# Reading a nanobody interface with an acyl carrier protein

The starting design is a nanobody set against a largely helical surface of an acyl carrier protein from Amycolatopsis magusensis. Nothing here is measured: all structures and binding outcomes come from computation.

Target sequence: MEKSTLADPREAEHLAEIADIVADLLSTTPERAAAAEDLLADFGIDSLVLIELFIRLERRYAVSISEDNITAVTSLRSVYEIVAERAGWLA

Starting nanobody: QVQLVESGGGLVQAGGSLRLSCVVSGSISSDYIVGWYRQAPGKQRELVAAISSSGRTFYVDSVKGRFTISKDNAKKTVYLQMNSLKPEDTADYFCNLRIYSRPRESVWGQGTQVTVSS

Predicted complex (target, then binder):
């Protein structure tokens, strides 16, 4: 299999780090954050919390995340995908 | 104990400008974010702009290019400069401070009314 798969060789580590950041912002556990199907609905949060999240992610990974990505946030996976794209993790 | 006081609202003609102020009383030793929200009659309160303790800013599309959020650390004040005002900007404007402490804190001001006449 020659796979030009764009995969993050540190995906598990990056997901765990992002889960910790999300869990801290939502005052929950990383496990509960990872299990949520829709972070906003499941935790009753508004867009300012998502902006707080993006600011923390920008500082942690030295990336810039456009406000346009706020509407793309649903699950922890979607947050990871936004950061992975901006940080160039997919090799 | 942290409190917020908004000021600067008023009646202004379409095309005009206003500068809102959100004065923070008390000390903040942690990172934070301030959001300006607005609530028009019959509508839910919505975020308009935000600024972090590091100076990172955010704007909703409807105000980009017209509104500027800024802060003055010495005066403990967050400003919302509103230019090219439209009747649809008419609302009560509120600032909200969220402090990244344990436990996290959230503080709202009382609001300041902005009315834009045509």
């Amino acid at each position: 299999m020659e796979k030009s798969t764009l995969a993050d060789p540190r995906e598990a580590e990056h997901l765990a780090e992002i889960a910790d950041i999300v869990a801290d912002l939502l005052s929950t556990t990383p496990e509960r954050a990872a299990a949520a199907e829709d972070l906003l609905a499941d935790f009753g949060i508004d867009s300012l919390v998502l902006i707080e999240l993006f600011i923390r992610l920008e500082r942690r990974y030295a990336v810039s995340i456009s406000e346009d990505n706020i509407t793309a946030v649903t699950s922890l996976r979607s947050v990871y995908e936004i950061v992975a794209e901006r940080a160039g993790w997919l090799a | 104990q942290v409190q917020l006081v908004e000021s600067g609202g008023g009646l202004v003609q379409a095309g005009g400008s206003l500068r809102l102020s959100c004065v923070v009383s008390g000390s903040i030793s942690s990172d934070y974010i301030v959001g300006w929200y607005r609530q028009a009659p019959g509508k839910q309160r919505e975020l308009v702009a935000a600024i972090s303790s590091s100076g990172r800013t955010f704007y909703v599309d409807s105000v980009k290019g017209r509104f500027t959020i800024s802060k003055d650390n010495a005066k403990k004040t967050v400003y919302l400069q509103m230019n090219s005002l439209k009747p649809e900007d008419t609302a009560d404007y509120f600032c909200n401070l969220r402090i990244y402490s344990r436990p996290r804190e959230s503080v709202w001001g009382q609001g300041t009314q902005v009315t834009v006449s045509s």

Numbering runs sequentially along each chain, not by an antibody scheme. The nanobody's Ile33, Leu47 and Phe58 cover a hydrophobic patch formed by the target's Leu48, Ile51 and Ile55. Around it, the binder's Asp31, Arg56 and Arg98 form salt bridges with the target's Arg59, Glu58 and Asp46, respectively.

Each trial makes replacements in the binder and is compared with the reference, the best design so far.

## 1. What do R56Y and Y100H do?

Prediction: The variant scores far below the reference, with no reliable pose. Binder Arg56, in CDR2, normally pairs with target Glu58 and hydrogen-bonds to the backbone of target Ile65. Tyrosine cannot supply that charge, though the CDR3 replacement may also matter.

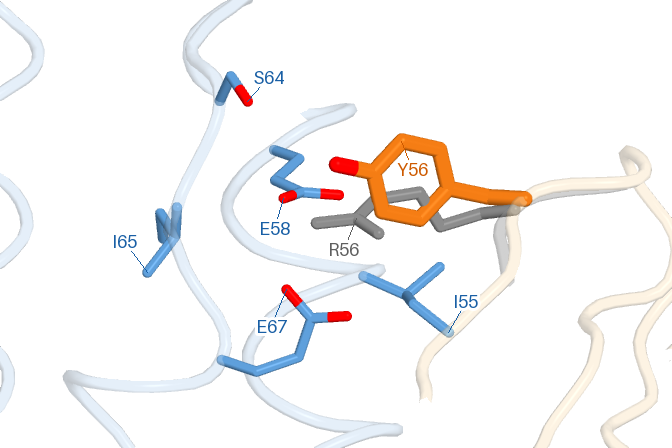
R56Y overlaid on the reference pose near target Glu58 and Ile65, with the old side chain gray, the new one orange and target residues blue. Here and below, any dashes link polar atoms that lie close in one sampled model; some don't hold up in repeat predictions, and the text doesn't count them.

## 2. How do I33F, R98I and Y100W fare?

Prediction: Predicted affinity is lower. Phe33 in CDR1 adds target Ile51 and Ile55 to its contacts, while Trp100 in CDR3 reaches target Leu25, Leu48 and Val49. Ile98, however, gives up the salt bridge to target Asp46. Broader packing does not guarantee a gain.

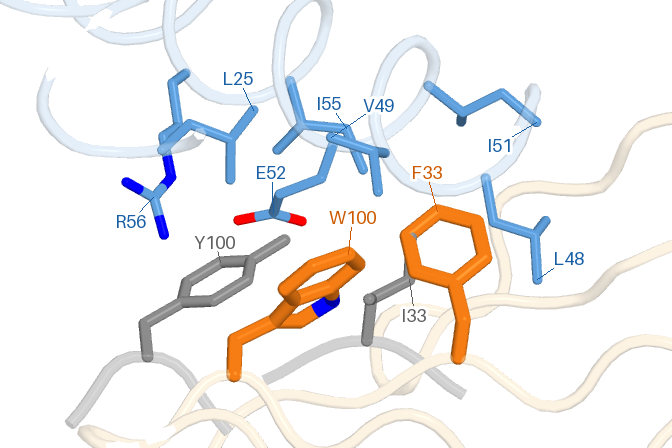
I33F and Y100W with target Leu25, Leu48, Val49, Ile51, Glu52 and Ile55.

## 3. What follows from F58A and R98S?

Prediction: This is expected to be a weaker binder, and it docks differently. Phe58 in CDR2 lies against target Ile51, Ile55 and Glu67, whereas alanine only grazes the surface. Ser98 loses the pairing with target Asp46. Shrinking both side chains probably leaves too little to hold the original orientation.

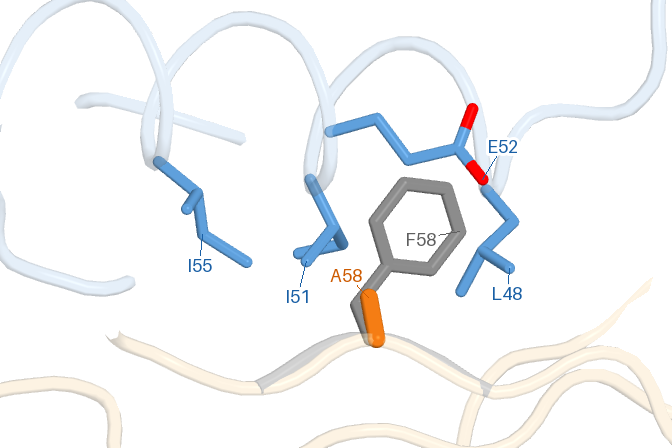
F58A near target Leu48, Ile51 and Ile55, with the old binder overlaid on the variant's pose.

## 4. What about I33R, Y59I and R98K?

Prediction: Predicted affinity is much lower, and no dependable pose emerges. Arginine at binder position 33 would bring a charge against hydrophobic target Leu48, a plausible cost. Lys98 keeps its predecessor's charge, and the replaced Tyr59 only brushes target Glu67.

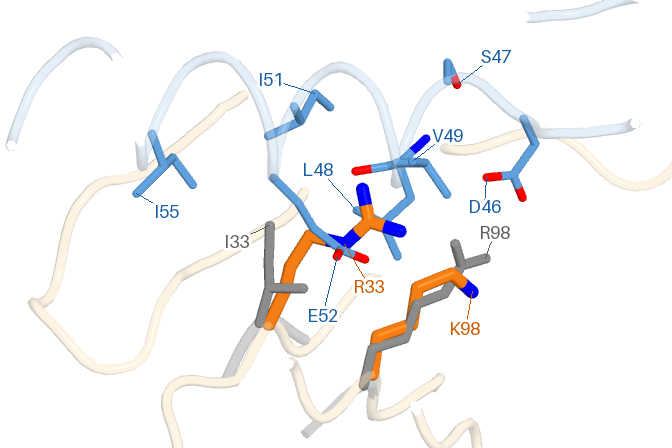
I33R and R98K overlaid on the reference pose beside target Asp46, Leu48 and Glu52.

## 5. Where do Y59W and R104F lead?

Prediction: The pair scores below the reference. Trp59 in CDR2 skims target Glu67 just as tyrosine does. In CDR3, Arg104 rests on target Leu25, but phenylalanine finds no lasting partner, so its hydrophobic ring apparently goes unused.

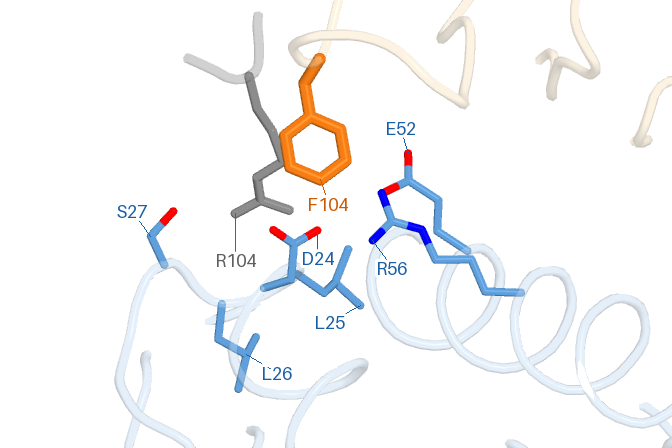
R104F near target Asp24, Leu25 and Leu26.

## 6. How does CDR2 respond to S52M, F58Y and Y59R?

Prediction: A much weaker binder is expected, with no trustworthy pose. Binder Ser52 and Phe58 both touch target Ile55. Methionine's bulk or tyrosine's hydroxyl may fit poorly there, but their effects cannot be separated from that of Y59R.

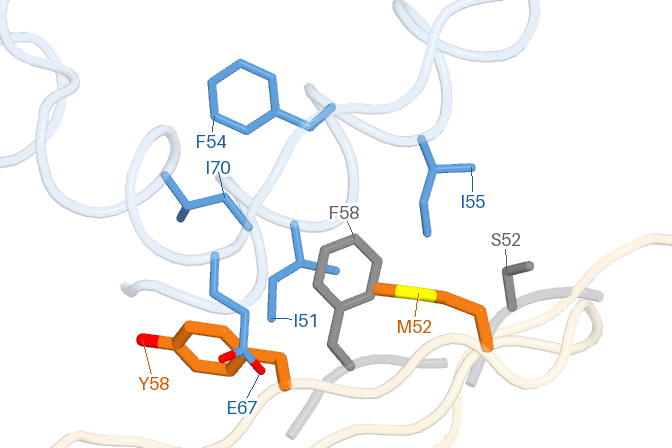
F58Y and S52M with target Ile51, Ile55 and Glu67.

## 7. What happens with G35S, Y100N and R104H?

Prediction: The design scores far below the reference, and its placement is uncertain. The CDR3 replacements remove the side chains resting on target Glu52 and Leu25. Serine also adds bulk where binder Gly35 sits near target Leu48, possibly crowding it.

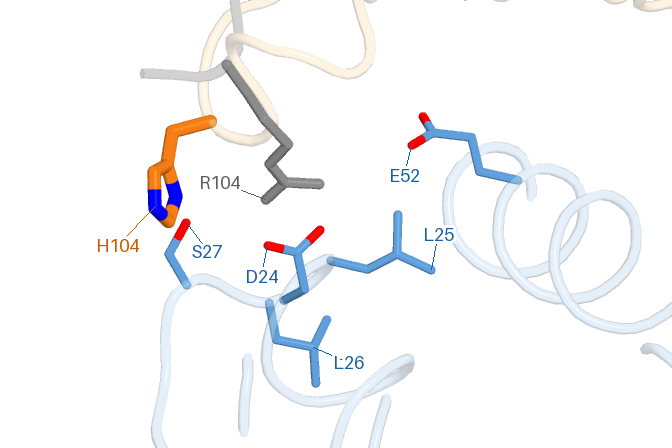
R104H overlaid on the reference pose near target Leu25 and Leu26.

## 8. What is the effect of R56K and F58V?

Prediction: Predicted affinity is far lower, with no settled pose. Lysine keeps the charge but lacks arginine's branched hydrogen-bonding group, which may be needed to engage both target Glu58 and Ile65. Valine has much less surface than phenylalanine to offer target Ile51 and Ile55.

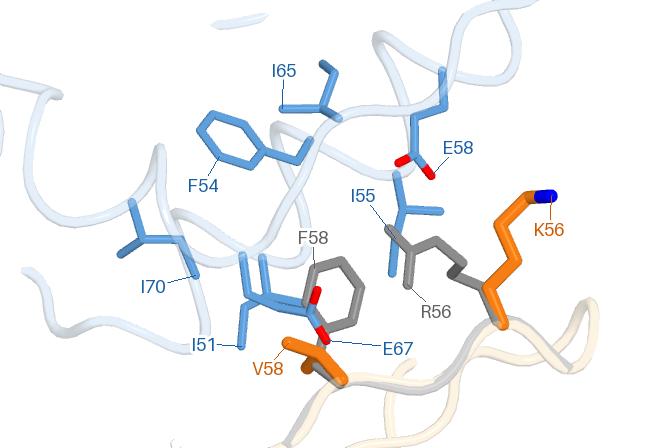
F58V and R56K overlaid on the reference pose beside target Ile51, Ile55, Glu58 and Ile65.

## 9. How do D31G, A50V and Y100F turn out?

Prediction: This variant is expected to bind far more weakly, and it cannot be placed reliably. Glycine removes CDR1's salt bridge to target Arg59, while valine enlarges a CDR2 residue close to target Leu48 and Ile51. Phe100 drops only a hydroxyl near target Glu52. The cause is unresolved.

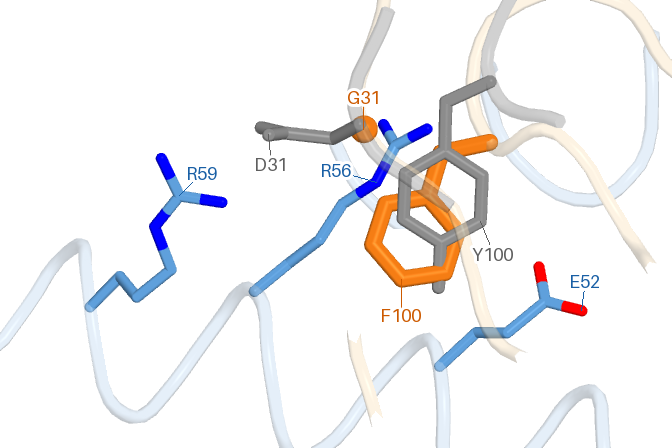
Y100F and D31G overlaid on the reference pose near target Glu52 and Arg59.

## 10. What do D31A and I33L bring to CDR1?

Prediction: They score below the reference. Leu33 extends to target Ile51 and Ile55, but Ala31 cannot pair with target Arg59. Binder Arg98 also loses its bridge to target Asp46. Those losses seem to outweigh the extra packing and a new bridge from binder Lys64 to target Glu67.

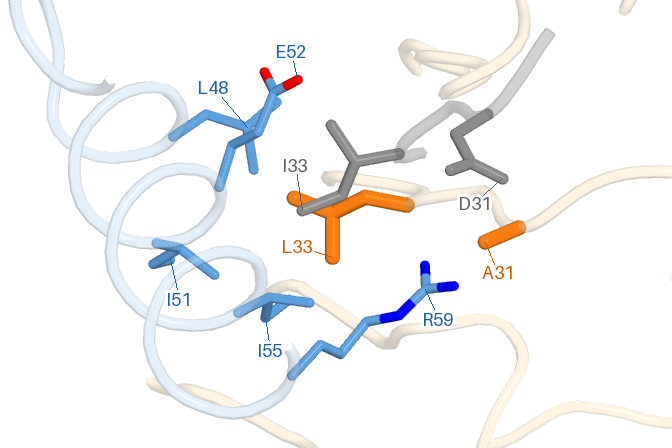
I33L and D31A with target Leu48, Ile51, Ile55 and Arg59.

## 11. What comes of I33R and F58L?

Prediction: Predicted affinity is much lower, without a credible pose. Both binder positions face the target's hydrophobic patch, and here one gains a charge while the other loses its ring. The result echoes trial 4, although neither trial isolates I33R.

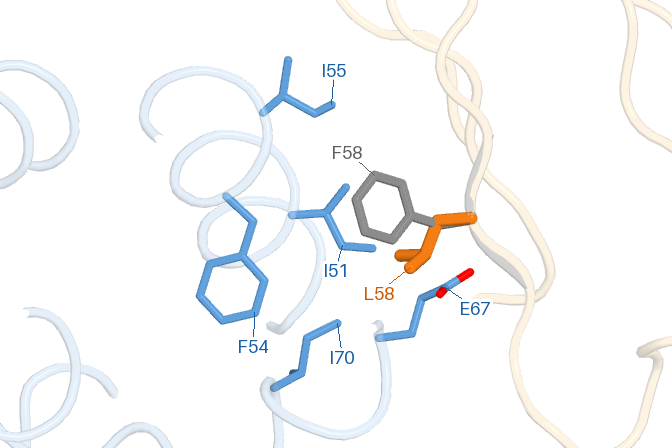
F58L overlaid on the reference pose near target Ile51, Ile55 and Glu67.

## 12. How does CDR3 respond to Y100F and S101G?

Prediction: The pair scores above the reference and takes its place. Phe100 keeps target Glu52 and adds Ile55. Ser101 has no lasting contact, but Gly101 hydrogen-bonds to target Glu52 through its backbone, perhaps helped by glycine's flexibility.

Binder Arg98 now pairs with target Glu52 and touches Val49, while binder Tyr37 loses its hydrogen bond to target Asp46. Y100F also appears in trial 9, so its companions evidently matter.

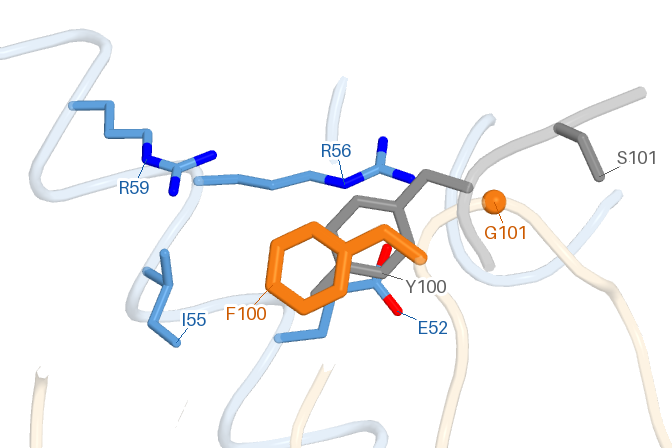
Y100F and S101G with target Glu52 and Ile55.

## 13. What do D31E, V34I and R98H do?

Prediction: Predicted affinity is about the same, so the reference stays. Glu31 keeps the bridge to target Arg59 but approaches the like-charged target Glu52. His98 trades the bridge to target Glu52 for a hydrogen bond to Asp46, and Ile34 just grazes target Leu48. Gains and losses appear to cancel.

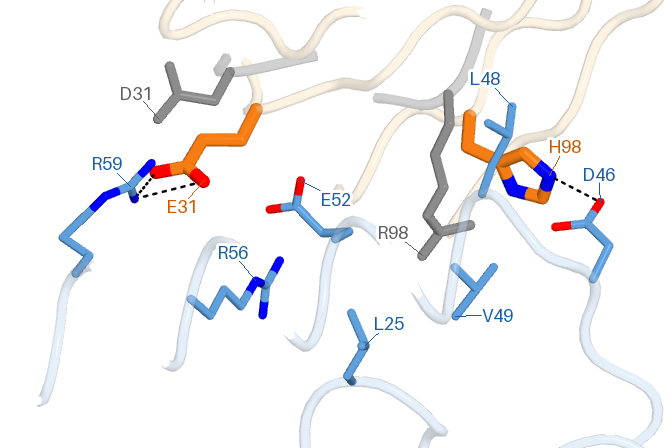
R98H and D31E with target Asp46, Leu48, Glu52 and Arg59.

## 14. How do G35M, R56Y and S106E fare?

Prediction: The result scores far below the reference and has no dependable pose. As in trial 1, tyrosine removes the charge that pairs with target Glu58. Met35 could also crowd target Leu48, while Glu106 replaces a CDR3 serine with no regular target contact.

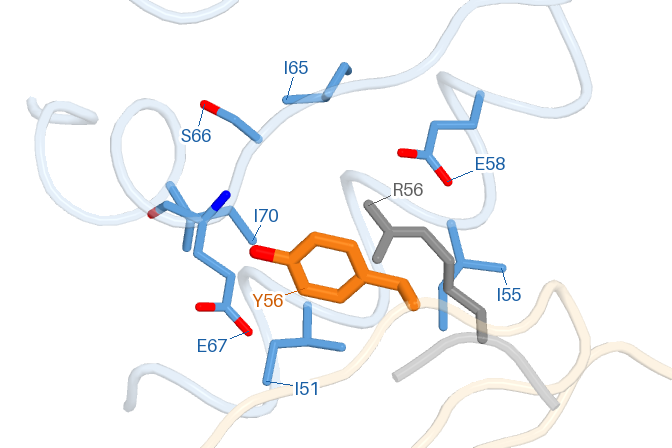
R56Y near target Ile55, Glu58 and Ile65.

## 15. What follows from S52F, R98M and F100D?

Prediction: A far weaker binder is expected, in a shifted pose. Phe52 spreads over target Leu48, Ile51, Glu52 and Ile55, but binder Ile33 loses packing there. Met98 forfeits the bridge to target Glu52. Asp100 makes a backbone hydrogen bond with target Arg56 but gives up the ring's packing, and its charge may sit poorly on this acidic surface.

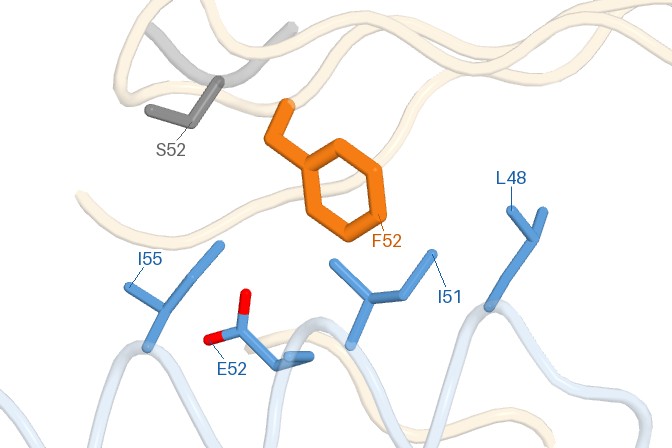
S52F with target Leu48, Ile51, Glu52 and Ile55.

## 16. What happens with D31E, R98H and P103I?

Prediction: Predicted affinity is higher, and this becomes the reference. Pro103 in CDR3 only brushes target Ser27, whereas Ile103 settles against the hydrophobic target residues Leu25, Leu26, Ile45 and Val49. Glu31 keeps its bridge to target Arg59, and His98 hydrogen-bonds to target Glu52. Binder Tyr37 regains its bond to target Asp46, and binder Arg104 bonds to the backbone of target Phe43.

D31E and R98H bring no net change in trial 13, which points to P103I, although that trial also includes V34I.

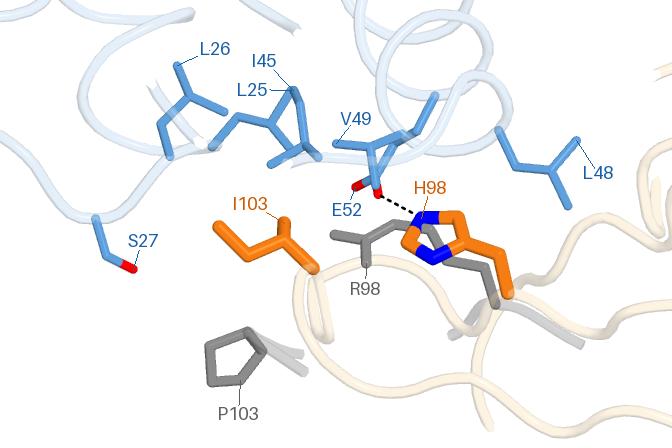
R98H and P103I with target Leu25, Leu26, Ile45, Val49 and Glu52.

## 17. Where do Y59N, H98L and F100N lead?

Prediction: The variant scores far below the reference. Binder Tyr59 by now packs against target Glu67 and makes a backbone hydrogen bond to it, but asparagine hardly makes contact. Leu98 keeps its hydrophobic contacts without the bond to target Glu52. Asn100 loses packing on target Glu52 and Ile55, and binder Gly101 loses its hydrogen bond too. A new bridge from binder Arg102 to target Asp24 apparently cannot compensate.

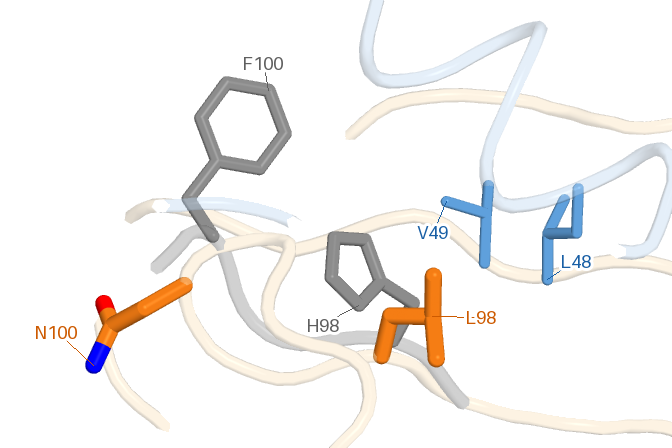
H98L and F100N near target Leu48 and Val49, with the old binder overlaid on the variant's pose.

## 18. What is the effect of F58H, Y59F and R104K?

Prediction: This is expected to be a weaker binder. The smaller, more polar His58 keeps target Ile51 and Glu67 but loses Ile70 and Thr71. Phe59 only skims target Glu67, and Lys104 lacks arginine's bond to the backbone of target Phe43. Each seemingly conservative replacement sheds a contact.

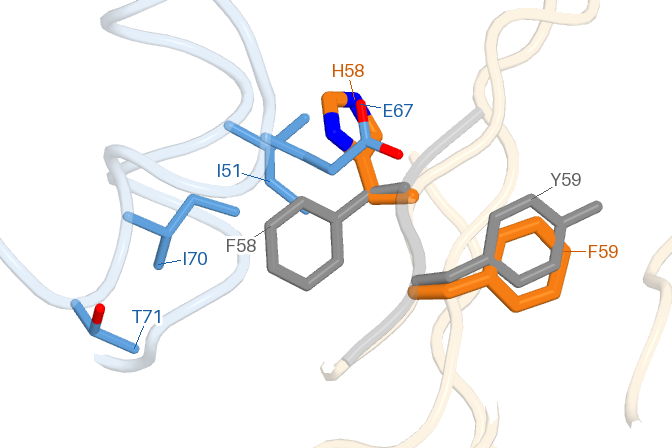
F58H and Y59F with target Ile51, Glu67, Ile70 and Thr71.

## What this target wants

The best design comes from trial 16 and carries D31E, R98H, Y100F, S101G and P103I. It scores far above the start, and its interface is modelled with confidence.

Final nanobody: QVQLVESGGGLVQAGGSLRLSCVVSGSISSEYIVGWYRQAPGKQRELVAAISSSGRTFYVDSVKGRFTISKDNAKKTVYLQMNSLKPEDTADYFCNLHIFGRIRESVWGQGTQVTVSS

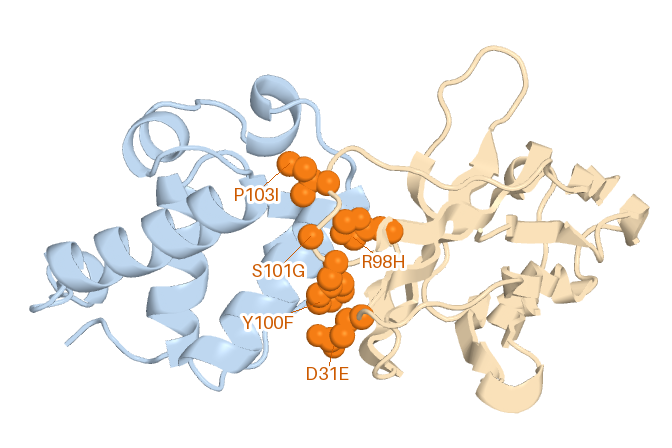
The whole final complex, with the target pale blue, the binder pale orange and side chains that differ from the start as orange spheres.

The predictions favor hydrophobic side chains over the target's Leu48, Ile51 and Ile55, supplied by binder Ile33, Leu47, Phe58 and Phe100. They also favor isoleucine at binder position 103, reaching the patch around target Leu25 and Val49.

Around this core, they favor an acid at binder position 31 for target Arg59, and Arg56 for target Glu58 and Ile65. Target Glu52 is served by a hydrogen-bonding side chain at binder position 98 and the backbone of Gly101. Binder Tyr37, Tyr59 and Arg104 add bonds to target Asp46, Glu67 and Phe43, respectively.

Replacements always come in groups, so the cautions are inferences. The predictions argue against replacing binder Arg56 or Phe58, charging position 33, enlarging Gly35 or Ser52, putting small polar residues at position 100, or trading polar contacts for extra bulk.